Engineer: The target is the dTTP/UTP pyrophosphatase of Dictyoglomus turgidum.

Target sequence: MRKEIILASNSPRRIYLLGQIGIDFKVVSPNVEEEGNSERRSPVDIVKSNALKKVQKVAEEYRNAIIIGADTVVVLDGEIIGKPKDERDAIRILKRLRDRYHFVFSGVAVMETPEEKVLTSVVRSKVKMRDYSDEEIERYVATGEPMDKAGAYGIQGKGALLVEKIEGDYYNIVGLPLVRLNSLLNRFGYSLL

Starting minibinder: SREEEYERFLREIEELEQKFPQQLGKYAKDPEKFYRVLREYQREKRKIYRSYFRRLRRLEEEQ

A model of the two together, with the target as the first chain:
């Protein structure tokens, strides 16, 4: 019998992305302490480690499953840009990103239980923000949309209007690089397609 | 204190995030219900953020 698929995430965007593929899966919140900005670790190492922690935590309770975890960061000038602390911080972040390129990194982990075989991967995408006005920033922040998002924007929803172009995997920018995830799942004998 | 307000904010967010992800997953293949639940979740989260920011501003005014 095929093992159940578990998404170890509380992110609505990741749930939606996996759900649009149409497979059956269960959502389990991993409840792990995530590593943020660190001068000792690169963005690649951070997202990989955080994704791994999530699948490992859920694996403690789910002993016959394929478990998916992910972590996503926004990087400008080598610095991880976290979630805004308040509305003024959201404005400041969006001004820092204005008319510039930044990177989005996601780590993806897939773990099979009870075997505890695990594979990880990292995906990078590049994003160019428009030269949006201060008024546009203020209107966007007033929607509340940026407040729970790394980089103070989401490429889905109203934040789509702030992005000029992207290079790479769009789904990585949203938060779950679906093609890379499927590639990892194939190595466990599973396919999203 | 600021620390106490931040801890309260984190507890409120944690309670919300224990509740909604399973509901969203339940409707992952039903866009109408999924987005209805998502909008409710986003609305509740926004209320928590706005209340927290208001409390921080009041603490600054008292200092």
């Amino acid at each position: 019998m095929r093992k159940e698929i578990i998404l170890a995430s509380n992110s609505p965007r990741r749930i939606y992305l996996l759900g649009q593929i149409g497979i059956d899966f269960k959502v389990v919140s991993p409840n792990v302490e995530e590593e943020g900005n660190s001068e000792r670790r690169s963005p690649v190492d951070i997202v990989k480690s955080n994704a791994l922690k999530k699948v490992q935590k859920v694996a403690e309770e789910y002993r016959n499953a394929i478990i998916i975890g992910a972590d996503t960061v926004v990087v400008l000038d080598g610095e991880i840009i976290g979630k805004p602390k308040d509305e003024r911080d959201a404005i400041r972040i969006l001004k820092r990103l204005r008319d510039r390129y930044h990177f989005v990194f996601s780590g993806v982990a897939v773990m099979e239980t009870p075997e505890e075989k695990v594979l990880t991967s990292v995906v990078r995408s590049k994003v160019k923000m428009r030269d949006y006005s201060d008024e546009e920033i203020e209107r966007y922040v007033a929607t509340g949309e940026p407040m729970d998002k790394a980089g103070a924007y989401g490429i889905q929803g109203k934040g789509a209007l702030l992005v000029e172009k992207i290079e790479g995997d769009y789904y990585n920018i949203v938060g779950l690089p679906l093609v890379r995830l499927n590639s990892l799942l194939n190595r466990f004998g599973y396919s999203l397609l | 204190s600021r620390e106490e307000e931040y801890e309260r904010f984190l507890r409120e967010i944690e309670e919300l995030e224990q509740k909604f992800p399973q509901q969203l997953g339940k409707y992952a293949k039903d866009p109408e219900k999924f987005y209805r639940v998502l909008r409710e979740y986003q609305r509740e989260k926004r209320k928590i953020y706005r209340s927290y920011f208001r409390r921080l501003r009041r603490l600054e005014e008292e200092q």

Analyst: Every structure and outcome here is a computed prediction, with nothing measured in an assay.

Engineer: What happens with serine 1 to glycine and glutamine 42 to glutamate in the binder?

Analyst: The mutant outperforms the starting design in silico and becomes the baseline. Neither position, at the chain's start or in helix 2, keeps hold of the target before or after, so the contacts don't explain the gain.

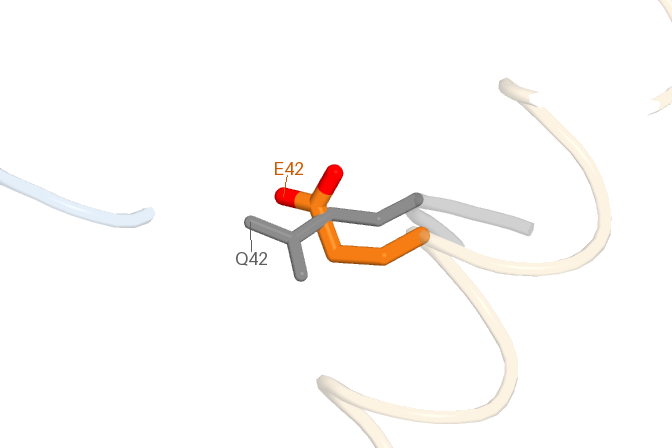
Glutamine 42 to glutamate, with old side chains gray, new ones orange and target residues blue in the close-ups, though none is near enough to draw here. Throughout, dashed lines are the polar contacts of just the one model drawn; the text counts only contacts that most of the models share.

Engineer: And proline 21 to alanine, in helix 1?

Analyst: It outperforms the baseline in silico, so Ala21 stays. Both residues rest against target Asn10, but alanine restores a backbone hydrogen-bond donor and may make a more regular helix. Elsewhere, binder Arg2 gains a salt bridge to target Asp86 and binder Tyr6 meets target Lys85, while some packing around target Asn10, Pro12 and Ile15 is lost.

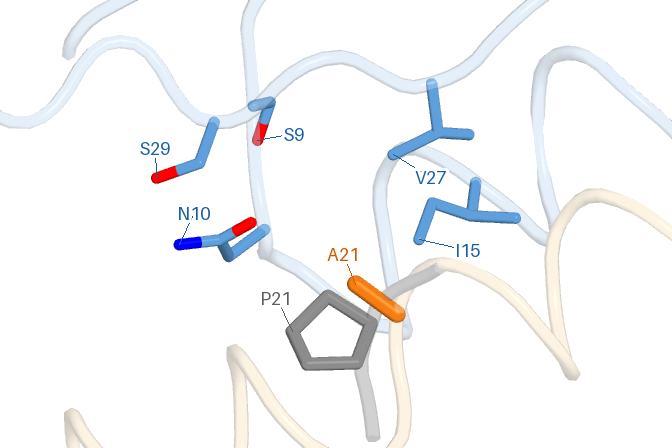
Proline 21 to alanine, with target Ser9, Asn10, Ile15, Val27 and Ser29.

Engineer: How about isoleucine 13 to lysine with glutamine 22 to tyrosine?

Analyst: That pair underperforms in silico and is dropped. In helix 1, binder Ile13 has no lasting contact, whereas lysine brings a positive charge near target Lys83. Binder Gln22 hydrogen-bonds to the backbone of target Val27, and tyrosine loses that bond. Either change could be responsible.

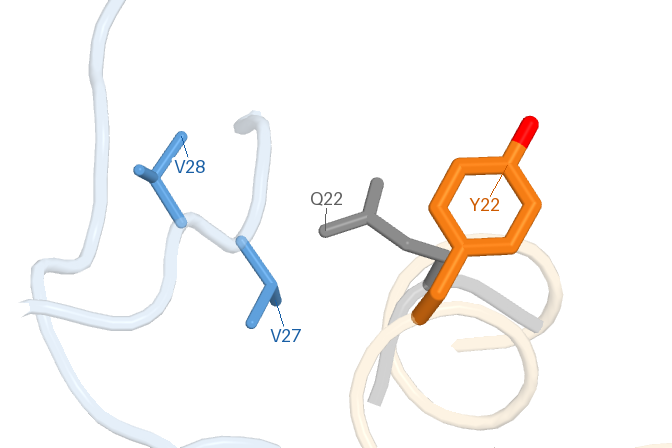
Glutamine 22 to tyrosine, with target Val27 and Val28.

Engineer: What does tyrosine 6 to asparagine do?

Analyst: In silico it underperforms, so the baseline keeps Tyr6. The tyrosine lies against target Lys85, and the shorter asparagine finds no partner here. Binder Tyr52 also loses its hydrogen bond to that lysine's backbone, and binder Glu60 its salt bridge to target Arg88, suggesting this end of the interface loosens.

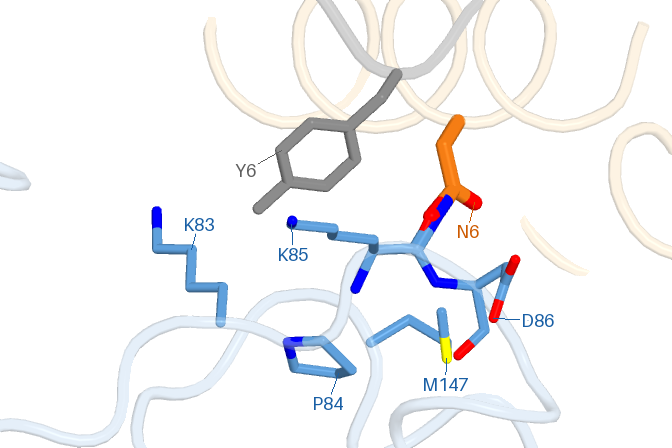
Tyrosine 6 to asparagine, with target Lys83, Pro84, Lys85, Asp86 and Met147.

Engineer: Take glutamate 17 to arginine plus leucine 24 to glutamate.

Analyst: The mutant underperforms badly in silico and is discarded, with no reliable placement on the target. In the baseline, binder Glu17 touches target Pro12, and binder Leu24 covers target Pro12 and Ile15. Burying a charge on that nonpolar patch is plausibly costly, though the arginine may contribute too.

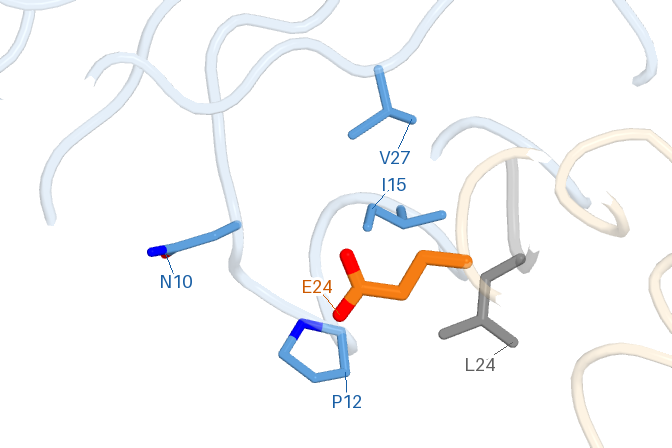
Leucine 24 to glutamate, with target Asn10, Pro12, Ile15 and Val27.

Engineer: In helix 2, what about tyrosine 49 to glutamine?

Analyst: Glutamine outperforms tyrosine in silico and enters the baseline. The tyrosine lies across target Gly144, Met147 and Asp148, hydrogen-bonding to the aspartate. Glutamine covers less but bonds to the backbone of target Gly144, so a well-placed polar group may make up for the lost surface.

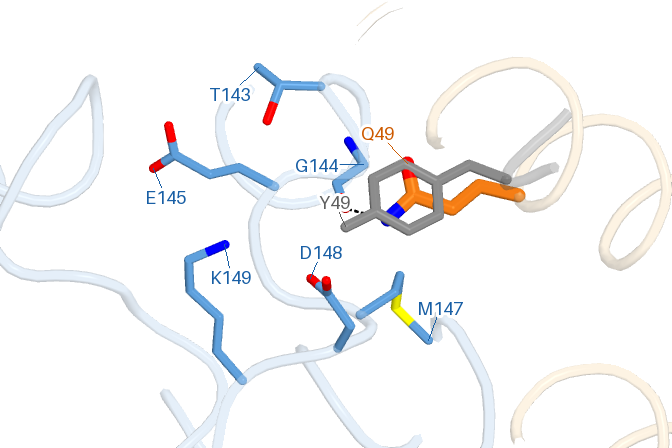
Tyrosine 49 to glutamine, with target Thr143, Gly144, Glu145, Met147, Asp148 and Lys149.

Engineer: Suppose we combine arginine 2 to asparagine, tyrosine 35 to phenylalanine, leucine 38 to lysine and arginine 46 to proline.

Analyst: Together they underperform severely in silico, and none is kept. No credible complex emerges. In the baseline, binder Arg2 pairs with target Asp86, binder Tyr35 hydrogen-bonds to target Tyr16, binder Leu38 grazes target Pro12, and binder Arg46 bonds to the backbone of target Thr143. Proline could disrupt helix 2, but the blame can't be separated.

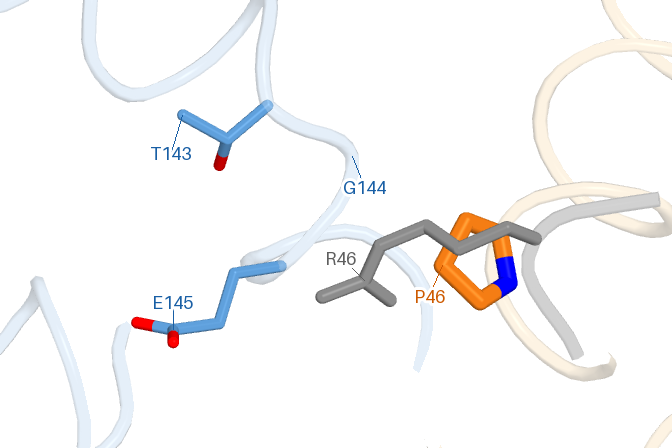
Arginine 46 to proline, laid onto the earlier design's pose, with target Thr143, Gly144 and Glu145.

Engineer: And tyrosine 35 to serine, tyrosine 41 to phenylalanine, glutamine 49 to tyrosine and phenylalanine 53 to leucine?

Analyst: This set outperforms the baseline in silico, and all four carry forward. Binder Ser35 gives up tyrosine's contacts with target Tyr16, so those appear dispensable. Binder Phe41 still sits on target Pro12. The restored binder Tyr49 lies over target Gly144 and Met147 and now hydrogen-bonds to target Glu87, which binder Leu53 only brushes. Replacing the bulky Phe53, which touched target Glu87 and Met147, may give the tyrosine room, but no mutation is isolated.

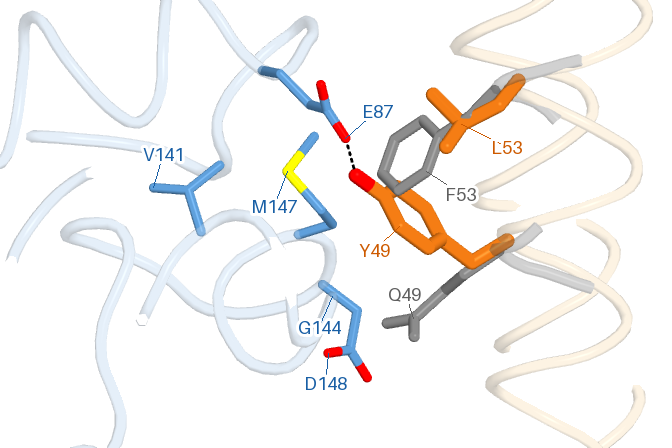
Glutamine 49 to tyrosine and phenylalanine 53 to leucine, with target Glu87, Val141, Gly144, Met147 and Asp148.

Engineer: How does lysine 29 to tyrosine fare alongside leucine 53 to histidine?

Analyst: It underperforms by a wide margin in silico, leaving the baseline unchanged. In the binder's loop, Tyr29 lies along target Gly22 to Asp24 and makes backbone hydrogen bonds, while binder His53 bonds to target Glu87. However, the lysine's salt bridge to target Asp24 disappears, as does binder Phe34's contact with target Ile15. Those losses may outweigh the new bonds.

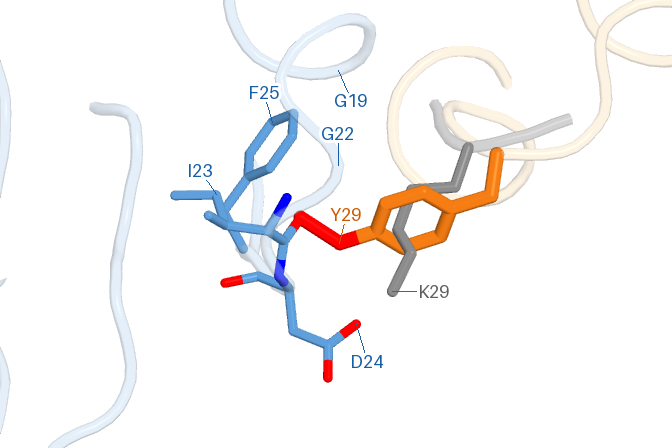
Lysine 29 to tyrosine, with target Gly19, Gly22, Ile23, Asp24 and Phe25.

Engineer: What about glutamate 17 to tryptophan alone?

Analyst: Tryptophan underperforms heavily in silico and is rejected. The binder no longer has a convincing pose. Its Glu17 sits against target Pro12, uncomfortably near the negative target Asp148, yet removing the charge this way doesn't help. The large ring probably doesn't fit.

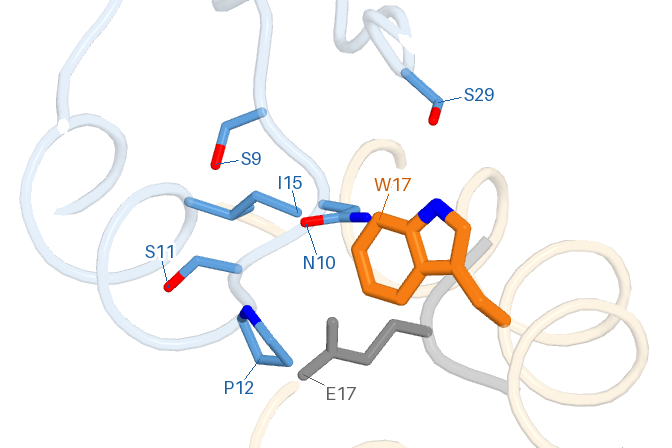
Glutamate 17 to tryptophan, with target Ser9, Asn10, Ser11, Pro12, Ile15 and Ser29.

Engineer: Consider isoleucine 13 to glutamine with tyrosine 49 to phenylalanine.

Analyst: In silico this mutant greatly underperforms, so both are set aside. Binder residue 13 touches target Asp148 either way. Binder Phe49 still covers target Gly144 and Met147 but lacks the hydroxyl that bonds to target Glu87. That loss may matter, although helix 1 also sheds contacts with target Asn10 and Pro12.

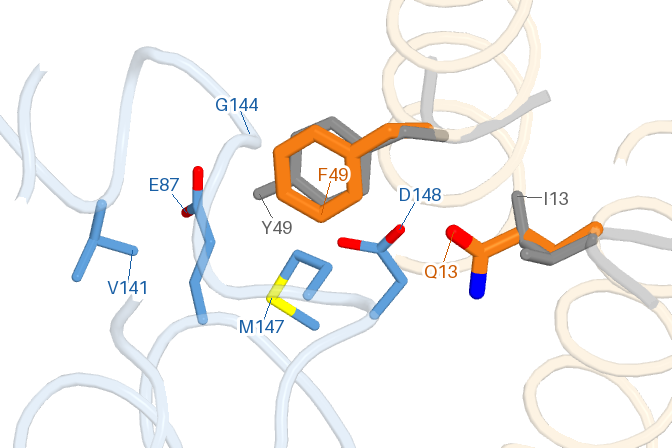
Tyrosine 49 to phenylalanine and isoleucine 13 to glutamine, with target Glu87, Val141, Gly144, Met147 and Asp148.

Engineer: And alanine 21 to glycine with leucine 53 to alanine?

Analyst: The pair underperforms sharply in silico and isn't adopted. Binder Gly21 only skims target Asn10, where alanine sits snugly, and binder Ala53 loses leucine's light touch on target Glu87. Binder Gln18 and Gln22 also let go of target Asn10 and Val27, respectively, perhaps because glycine makes helix 1 too flexible.

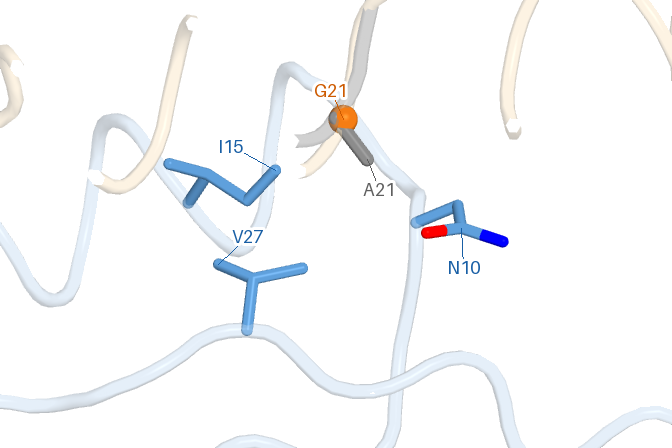
Alanine 21 to glycine, with target Asn10, Ile15 and Val27.

Engineer: What of tyrosine 6 to asparagine, now with glycine 25 to alanine?

Analyst: The combination outperforms in silico and becomes the baseline. Binder Tyr6 had come to bond with the backbone of target Lys83 and Pro84, whereas Asn6 bonds to that of target Lys85. Binder Ala25 settles against target Val27, which glycine only grazes, and may steady the helix. Binder Tyr49 adds a bond to the backbone of target Val141. Since Asn6 alone underperformed earlier, either Ala25 or the changed background could explain the difference.

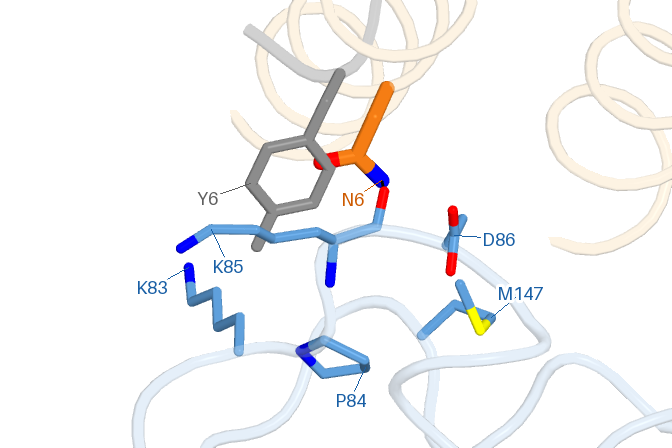
Tyrosine 6 to asparagine, with target Lys83, Pro84, Lys85, Asp86 and Met147.

Engineer: How about tyrosine 49 to glutamine with arginine 50 to leucine?

Analyst: The mutant roughly matches the baseline in silico and doesn't replace it. Binder Gln49 trades tyrosine's hydrogen bonds to target Glu87 and Val141 for bonds to target Gly144 and Asp148. Binder Leu50 lightly touches target Ala142 and Thr143, where arginine has no stable contact. The exchanges seem to balance.

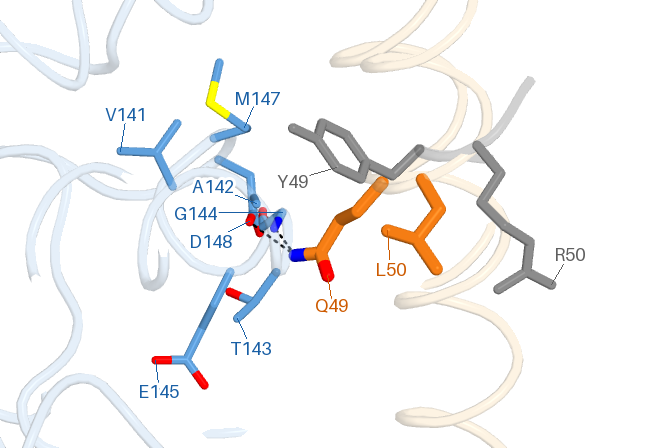
Tyrosine 49 to glutamine and arginine 50 to leucine, with target Val141 through Glu145, Met147 and Asp148.

Engineer: And phenylalanine 9 to methionine, leucine 24 to tyrosine, tyrosine 52 to glutamate and leucine 53 to glutamate?

Analyst: That mutant underperforms drastically in silico and is dropped, with no trustworthy pose to inspect. In the baseline, binder Phe9 rests on target Met147 and binder Leu24 on target Pro12 and Ile15, where tyrosine may be too large. Binder Tyr52 and Leu53 lie by target Asp86 and Glu87, which could repel the new glutamates.

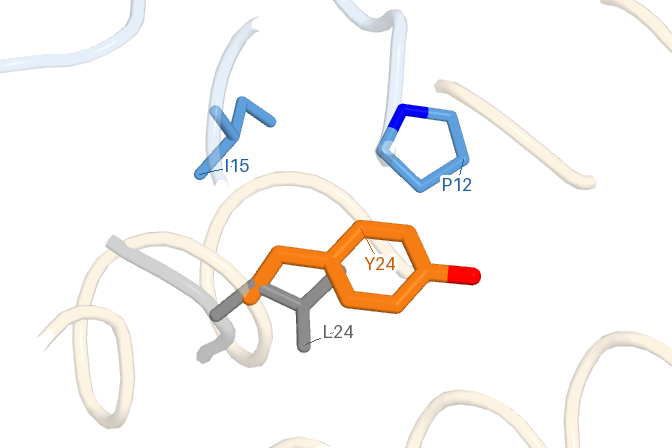
Leucine 24 to tyrosine, with target Pro12 and Ile15.

Engineer: Which design is best overall?

Analyst: The baseline that gained Asn6 and Ala25. It far outperforms the start in silico, with a confidently predicted interface.

Its sequence is: GREEENERFLREIEELEQKFAQQLAKYAKDPEKFSRVLREFEREKRKIYRSYLRRLRRLEEEQ

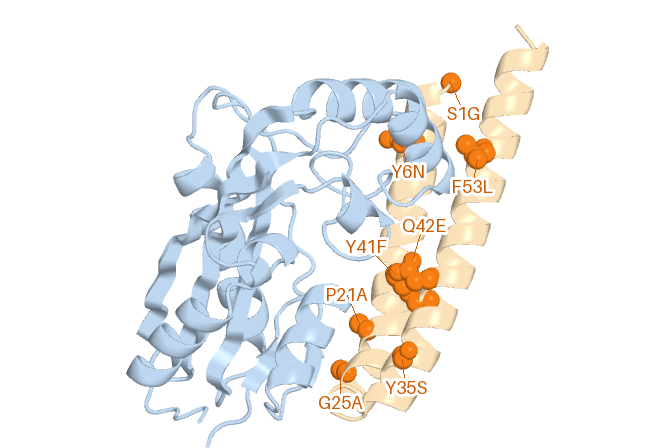
The final complex, with the target pale blue, the binder pale orange and side chains that differ from the start as orange spheres.

Engineer: So what does this target want from a binder?

Analyst: The predictions favor nonpolar cover for target Pro12, Ile15 and Tyr16, supplied by binder Leu24, Phe34 and Phe41, and small, helix-friendly alanines at binder 21 and 25 against target Asn10 and Val27. Beside target Gly144 and Met147, they favor a hydrogen-bonding tyrosine or glutamine at binder 49, with Phe9 and Leu53 nearby. Binder Lys29 and Lys45 complement target Asp24 and Asp148, while binder Asn6 and Gln22 bond to the target's backbone.

They disfavor tryptophan at binder 17. Less certainly, because these mutations come in groups, they argue against charge or extra bulk at binder 24, glycine or proline within the helices, losing the salt bridge at binder 29, and adding like charges beside target Lys83, Asp86 or Glu87.